# Reshaping a minibinder's interface with an MBL fold metallo-hydrolase

Target, an alphaproteobacterial MBL fold metallo-hydrolase (possibly one domain of it): MFILNRRNLLALGAAGTATAMAGRLSLAAAADTKVFTADEAGVMVDSTVIVGEKSAIVVDAQFTVANAKALADVIQATGKKVTTILITHYHPDHLLGLSVLLDRFPDAKPVTHPAVLGMINKASAPTLKALAAQAPKGVFPDKLIVPDALTKDHLLLEGERIEILDPMHGDTEFVTPVHIPSLNTLIAADVGYTDTHLWLEENTSPDQIGKWRDSTRKLEAIGAKTVIPGHRKPDSRSDASIFAYTRSYLDSWEKALAVSKSADELKAALLKDHPDAGFGFALERSVAAMYRK

Starting minibinder, 82 residues: MSEELKELIEDFLKQFKSLKNPSNKEILFFYFYFDLQEFKLENELSEKEKEIIEKAEEAIVSKLPGTDGLEEAGKEIEKLLK

Computed backbone of the complex, before any changes:
Amino acid sequence: MFILNRRNLLALGAAGTATAMAGRLSLAAAADTKVFTADEAGVMVDSTVIVGEKSAIVVDAQFTVANAKALADVIQATGKKVTTILITHYHPDHLLGLSVLLDRFPDAKPVTHPAVLGMINKASAPTLKALAAQAPKGVFPDKLIVPDALTKDHLLLEGERIEILDPMHGDTEFVTPVHIPSLNTLIAADVGYTDTHLWLEENTSPDQIGKWRDSTRKLEAIGAKTVIPGHRKPDSRSDASIFAYTRSYLDSWEKALAVSKSADELKAALLKDHPDAGFGFALERSVAAMYRK
Amino acid sequence: MSEELKELIEDFLKQFKSLKNPSNKEILFFYFYFDLQEFKLENELSEKEKEIIEKAEEAIVSKLPGTDGLEEAGKEIEKLLK
Repeated sequence: MFILNRRNLLALGAAGTATAMAGRLSLAAAADTKVFTADEAGVMVDSTVIVGEKSAIVVDAQFTVANAKALADVIQATGKKVTTILITHYHPDHLLGLSVLLDRFPDAKPVTHPAVLGMINKASAPTLKALAAQAPKGVFPDKLIVPDALTKDHLLLEGERIEILDPMHGDTEFVTPVHIPSLNTLIAADVGYTDTHLWLEENTSPDQIGKWRDSTRKLEAIGAKTVIPGHRKPDSRSDASIFAYTRSYLDSWEKALAVSKSADELKAALLKDHPDAGFGFALERSVAAMYRK
Repeated sequence: MSEELKELIEDFLKQFKSLKNPSNKEILFFYFYFDLQEFKLENELSEKEKEIIEKAEEAIVSKLPGTDGLEEAGKEIEKLLK
């Protein structure tokens, strides 16, 4: 019943442009998503490929050369033309692989929200210096690509709307989640984490953490069946329970912070509460930021 | 050196000693190099601070081929607190 209802609804939309053939029509537009999750070396970041009949949209570009190349192989295997690469926020693990992807898919158009572009530009000089220092090693890309600003609140994948939500607070101030109504799918980006430590370096106040909680509730209220987090383990779930995980981690963090006297005590408490969480690098950065003067 | 630069270096060294995975240590060096550049942009540096940052930068650049030099780079940066 559910599959028939969605096929009939989407087929009616597609049939508006072609003669319908009963029982043979598949979903005509954004038919699937493919999620690529980096390893620990790539900080367990997700990228999503939104796959149409002939073309694809990529959301987030990975951190390291190795993971960006592996993502490019997943994209290549779809056989689809990459039209657009969307960057959800300014953090390096979502952005830096863009040069690697554009080397493979030179016709793809890199885009981002204007508020995100502002943050990318603000960070660009120190980022370029860090890349130049490490270019001979080949672990990180050797150049920074600055995406173009979006002029609309959506992208089109073969006529289907891919909604770019207004920037909201996640692990940083301007995160743009992506909603794909036709697939009942939400790309939470770094508003939603699961099975990892959270990146809290930019969430050192109760107000910032409160904004992050509010963002998780706003996204959860959309009611999408599939929810793709910004960070996860490779076998982690992709549903709305990731928002409960994110809030549960923030609860653990604030509870531990209220009684901790040092970064070491805070770290020990979070390791105790989340012994199986990946992305330990995030915990190290987060606890240091809390006790920095 | 200022307390702000000292704290930046101390935070790095503490993170470096705590992380066990060499790939995470490589990412840590990327972020530390970025942090040093951000510090330079946001502060007026004394000549001593310029020298300290240049030595930290050189330790990173000269030792980052693979994981073999990570521990040596960390030790060189630690000497800057003395």

The binder's second helix lay across a hydrophobic target surface that included Phe63, Pro92, Phe140, Trp199 and Phe281. Its first helix faced a charged flank running from target Asp264 to Lys293, and its third reached the region around target Gln134. All structures and binding effects below are model predictions, and experiments might show something different.

## The central helix and its surroundings

Round 1 tried p.Glu26Lys + p.Phe34Thr + p.Gln37Leu + p.Leu41Ile, all in helix 2. Glu26 had formed a salt bridge with target Lys137, and the other three had rested against target Pro126, with Phe34 also reaching Ala123 and Thr127. Predicted binding was reduced relative to the start. Lys26 met target Val139 instead, Thr34 kept only Pro126, Leu37 kept its neighbours and Ile41 scarcely reached the target. The lost charge pair and thinner packing may both have contributed.

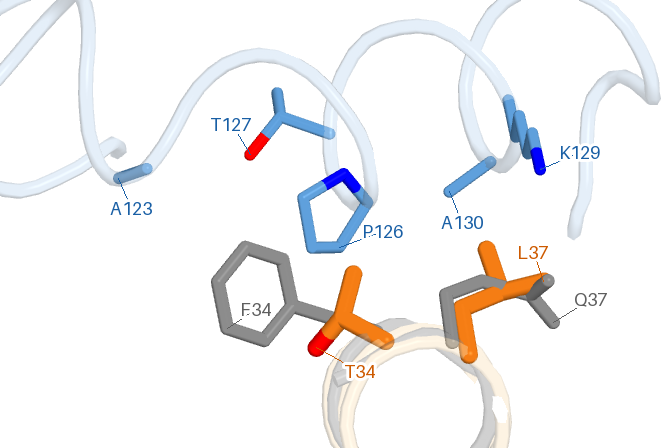
p.Phe34Thr + p.Gln37Leu near target Pro126, Thr127 and Lys129, with old side chains gray, new ones orange and target residues blue. The close-ups each come from a single predicted structure, whose polar contacts are dashed; the discussion ignores those that don't recur across predictions.

Round 2 applied p.Gln15Asn + p.Leu19Phe + p.Leu28Met + p.Gln37Phe to the start. Gln15 and Leu19 had touched target Glu284, both leucines target Phe281, and Gln37 target Pro126 and Lys129. The result was a large predicted loss. The variant could not be placed reliably, so its contacts offered no explanation.

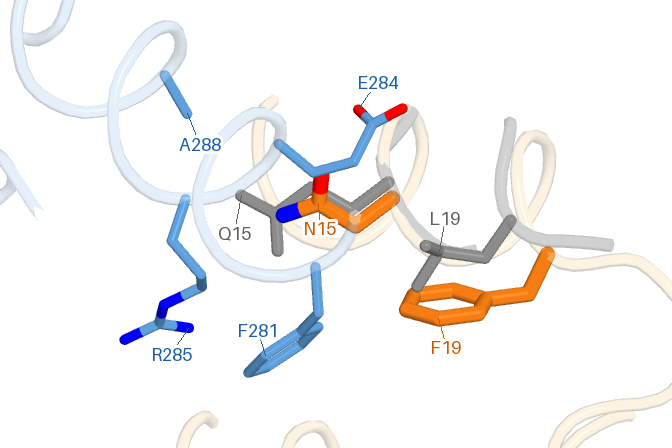
p.Gln15Asn + p.Leu19Phe, overlaid on the earlier pose beside target Phe281 and Glu284.

Round 3 tested p.Leu28Met alone, where helix 2 leaned on target Phe281. This was a better predicted binder and became the current lead. Met28 kept Phe281 and added target Arg285, while binder Ser23 gained a hydrogen bond to the backbone of target Ala41. Methionine's longer, flexible chain probably spanned the ring and the arginine more easily than branched leucine did.

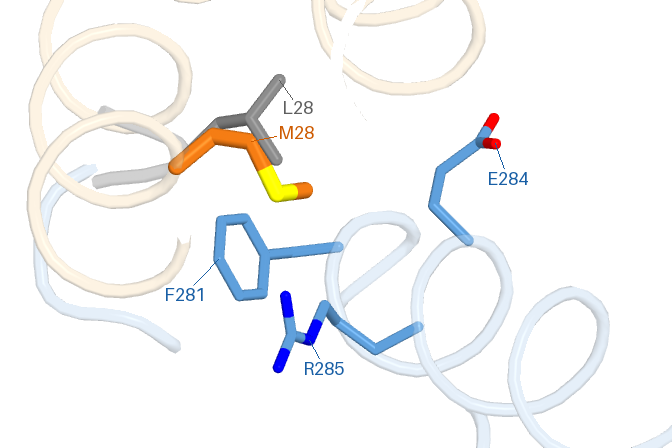
p.Leu28Met beside target Phe281, Glu284 and Arg285.

Round 4 added p.Glu7Gln + p.Ile27Leu + p.Phe29Met + p.Tyr31Phe to that lead. On the target, Glu7 had hydrogen-bonded to the Lys293 backbone, Ile27 and Tyr31 had shared Phe63 and Phe281, and Phe29 had grazed Gln134. Predicted binding was greatly reduced. Gln7 and Met29 made no lasting contact, and hydrogen bonds to target Glu40 and Ala41 disappeared, although Phe31 kept the tyrosine's partners. No single replacement could be blamed.

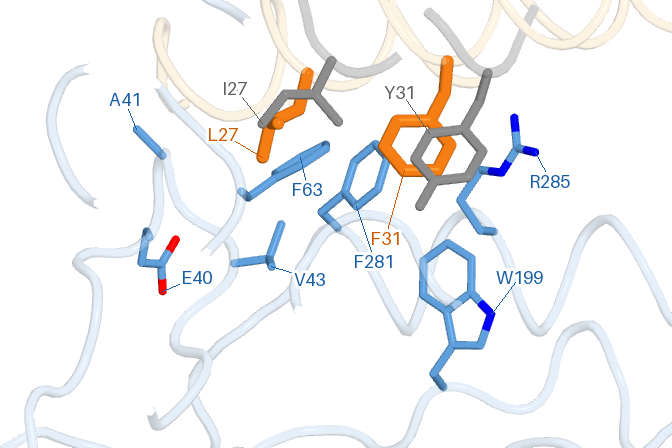
p.Ile27Leu + p.Tyr31Phe among target Phe63, Trp199, Phe281 and Arg285.

Round 5 made p.Asn21Ser in the loop before helix 2, where asparagine had touched target Ala41. It was predicted to be harmful. Ser21 had no steady partner, and binder Ser23 and Asn24 lost their hydrogen bonds to the target backbone. Asparagine may have helped position the start of the helix.

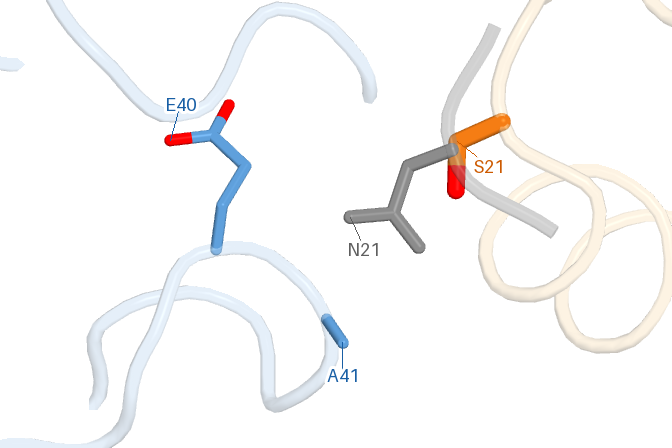
p.Asn21Ser near target Glu40 and Ala41.

## The target's helix and loop from Pro126 to Phe140

Round 6 combined p.Glu26Arg + p.Tyr33Phe + p.Phe34Leu + p.Pro65Ala. Glu26 and Pro65 had contacted the target loop at Lys137 to Val139. Tyr33 had lain against target Lys129, Ala130 and Ala133, and Phe34 against Ala123, Pro126 and Thr127. Predicted binding improved, and all four joined Met28 in the current lead.

The binder shifted, bringing Phe33 onto target Ala130, Leu131 and Gln134, and Leu34 onto Thr127 and Leu128. Arg26 touched target Val139, and Ala65 target Pro136. Removing a hydroxyl and a bulky ring may have let helix 2 settle against the target's leucines, but the individual effects were not separated.

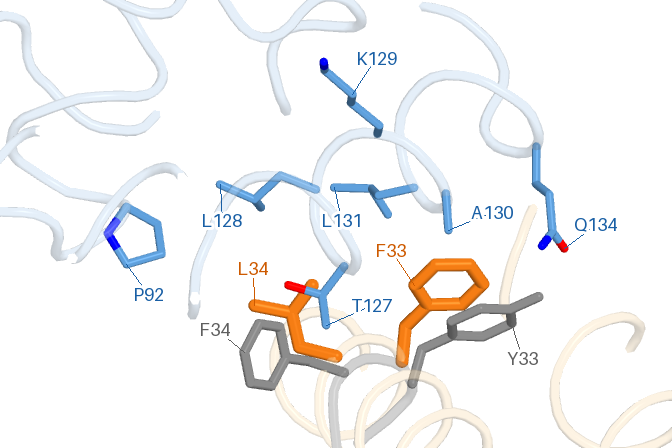
p.Tyr33Phe + p.Phe34Leu against target Thr127, Leu128, Ala130, Leu131 and Gln134.

Round 7 introduced p.Leu64Ile in helix 3. Leucine had touched target Ala135 and Phe140 and shared a backbone hydrogen bond with Val139. Predicted binding was essentially unchanged, and the lead stayed. Ile64 met target Leu131 and Phe140, while binder Ala65 bonded to Val139, apparently an even trade.

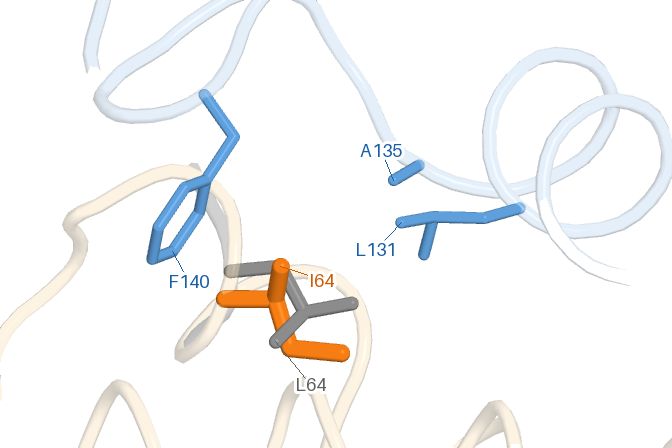
p.Leu64Ile beside target Leu131, Ala135 and Phe140.

## The charged flank and other peripheral positions

Round 8 examined p.Asp11Ser in helix 1, where aspartate had paired with target Arg292. It was predicted to be harmless but was not kept. Ser11 only brushed target Ala288 and Arg292, suggesting that the salt bridge added little, as is common where water competes for the charges.

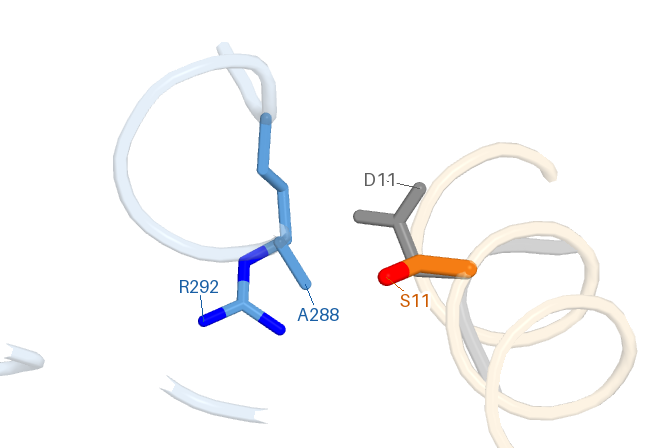
p.Asp11Ser near target Ala288 and Arg292.

In round 9, p.Glu7Asp shortened a side chain that now hardly reached target Lys293. There was no clear predicted gain or loss, so Glu7 remained. Asp7 formed a salt bridge with Lys293, but binder Lys14 lost its bridge to target Asp264, possibly cancelling any benefit.

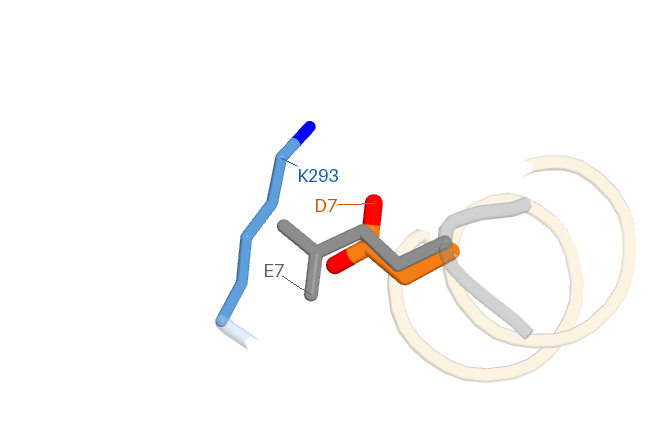
p.Glu7Asp beside target Lys293.

Round 10 brought p.Glu7Asp + p.Gln15Glu + p.Phe30Ile + p.Gly66Trp. Glu7 and Gly66 had been marginal contacts, and Gln15 had touched target Glu284 and Ala288. Phe30 had occupied a pocket of target Phe63, Pro92, Leu96, Leu128, Leu131 and Phe140. This was a far poorer predicted binder, with no dependable placement. An underfilled pocket, repulsion from Glu284 and a bulky loop residue were all possible causes.

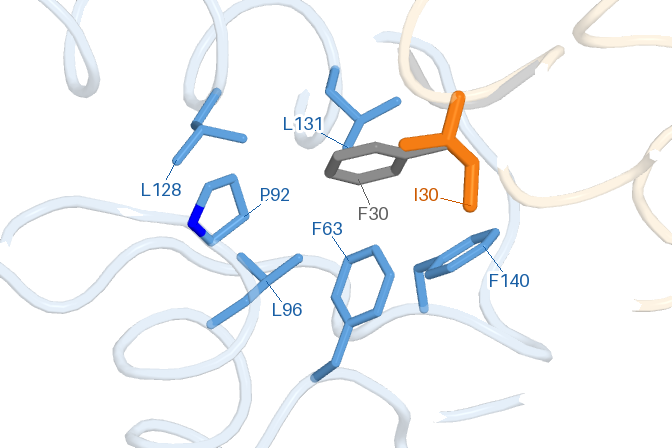
p.Phe30Ile, overlaid on the earlier pose among target Phe63, Leu96, Leu131 and Phe140.

Round 11 grouped p.Glu7Asp + p.Asp11Ser + p.Gln37Glu + p.Glu57Gln. The first two positions had faced target Lys293 and Arg292, Gln37 had touched target Thr127 and Ala130, and Glu57 had skimmed target Gln134. Predicted binding stayed about level, and nothing was carried forward. The first three positions kept their neighbours while Gln57 made no steady contact, suggesting that these edges tolerated modest polar changes.

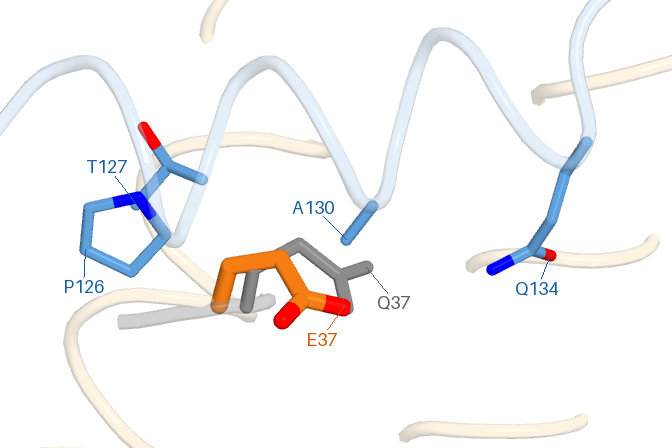
p.Gln37Glu near target Thr127 and Ala130.

## The target-facing side of helix 2

Round 12 made p.Phe30Leu, replacing the ring seated between target Phe63, Leu96 and their neighbours. The outcome was a predicted loss. Leu30 retained target Phe63, Leu131 and Phe140 but missed Pro92, Leu96 and Leu128. Although hydrophobic, leucine was probably too small to fill the pocket.

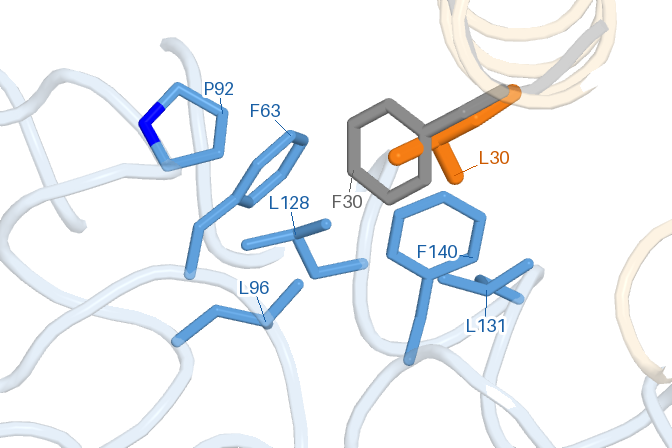
p.Phe30Leu among target Phe63, Pro92, Leu96, Leu128, Leu131 and Phe140.

Round 13 tried p.Gln37Trp, where glutamine had lain against target Thr127 and Ala130. Predicted binding fell below that of the current lead. Tryptophan found no additional partners, while binder Asn24 lost target Phe281 and binder Leu64 lost its hydrogen bond to target Val139. The large ring may have nudged the binder out of position.

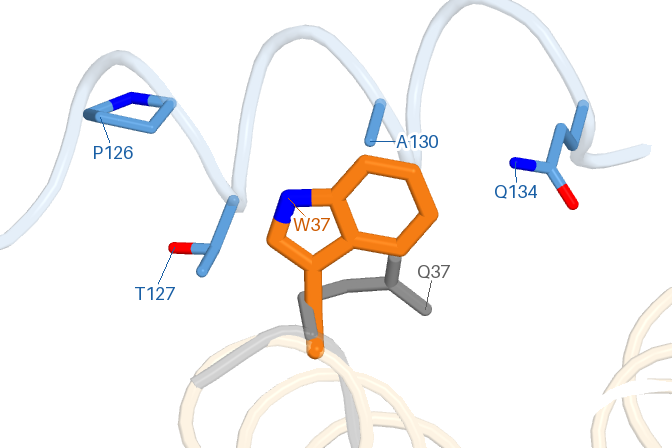
p.Gln37Trp beside target Pro126, Thr127, Ala130 and Gln134.

Round 14 tested p.Tyr31Arg, at a ring nestled against target Trp199, Phe281 and Arg285. It was predicted to be very harmful. No trustworthy pose emerged, but losing aromatic packing while placing a positive charge beside Arg285 was a plausible cause.

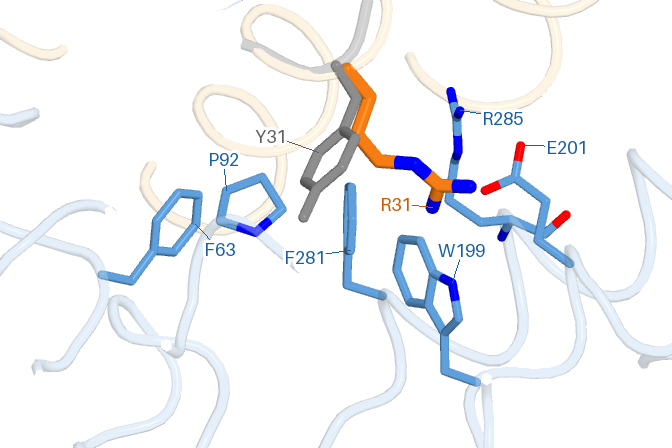
p.Tyr31Arg, overlaid on the earlier pose near target Trp199, Phe281 and Arg285.

Round 15 combined p.Ser18Arg + p.Met28Phe + p.Phe30Leu + p.Leu34Phe. On the target, Ser18 had hydrogen-bonded to Lys267 and Glu284, Met28 had spanned Phe281 and Arg285, Phe30 had filled its pocket, and Leu34 had touched Thr127 and Leu128. A large predicted loss followed. Arg18 paired with target Asp264 and Glu284 but sat near the like-charged Lys267. Both new phenylalanines gained neighbours, yet binder Leu19 and Asn24 left Phe281, and Leu30 again reached only part of the pocket. Since p.Phe30Leu alone had cost less, the other replacements probably added to the damage.

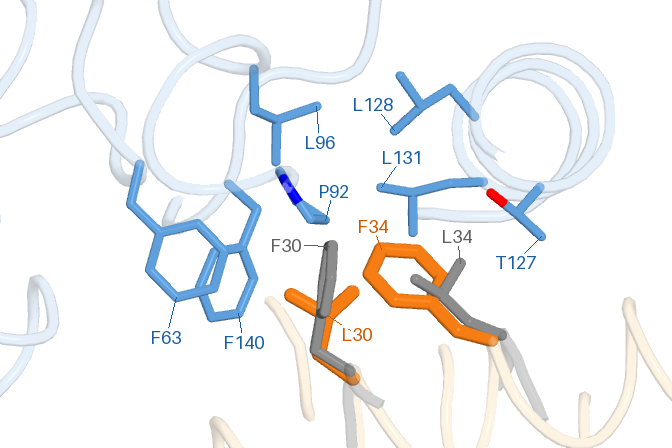
p.Phe30Leu + p.Leu34Phe among target Phe63, Pro92, Thr127, Leu128 and Leu131.

Round 16 made p.Tyr31Leu, again at the ring touching target Trp199, Phe281 and Arg285. It gave a poorer predicted binder. Leu31 held Phe281 and Arg285 but lost Trp199. A smaller hydrophobic side chain apparently did part of tyrosine's job, which would explain why it fared less badly than arginine.

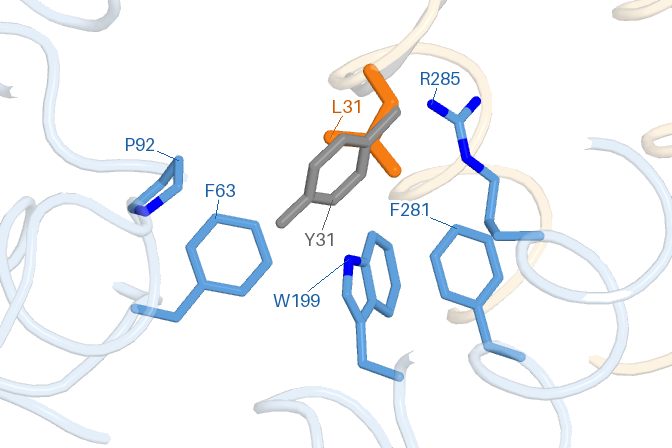
p.Tyr31Leu beside target Trp199, Phe281 and Arg285.

## The interface as a whole

The best design was the lead from round 6, carrying p.Glu26Arg + p.Leu28Met + p.Tyr33Phe + p.Phe34Leu + p.Pro65Ala. It was a far better predicted binder than the start, with a confidently modelled interface.

Its sequence: MSEELKELIEDFLKQFKSLKNPSNKRIMFFYFFLDLQEFKLENELSEKEKEIIEKAEEAIVSKLAGTDGLEEAGKEIEKLLK

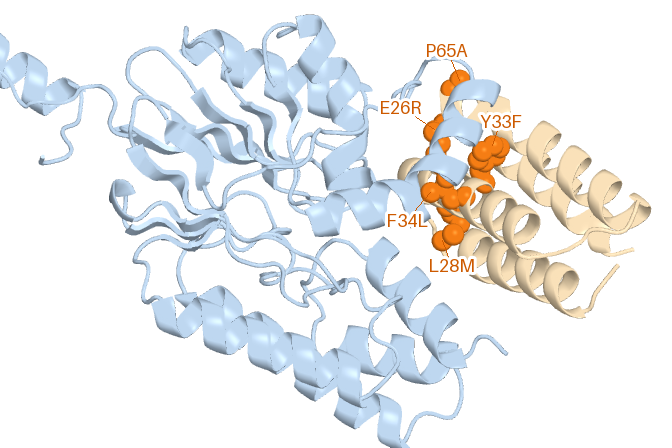
The final complex, with the target pale blue, the binder pale orange and side chains that differ from the start as orange spheres.

The predictions favored a hydrophobic face on helix 2 built around two aromatic residues: Phe30 in the pocket lined by target Phe63, Leu96 and Phe140, and Tyr31 against target Trp199, Phe281 and Arg285. Beside them, flexible methionine was preferred to leucine at binder position 28, and Ile27 bridged target Phe63 and Phe281. Nonpolar Phe33 and Leu34 suited the target helix around Leu128 and Leu131, though they were supported only as a set with Arg26 and Ala65.

The predictions also favored keeping binder Asn21, while allowing modest polar changes at positions 7, 11, 37 and 57, and either leucine or isoleucine at 64. They disfavored smaller aliphatic residues at 30 or 31, arginine at 31 and bulky tryptophan at 37.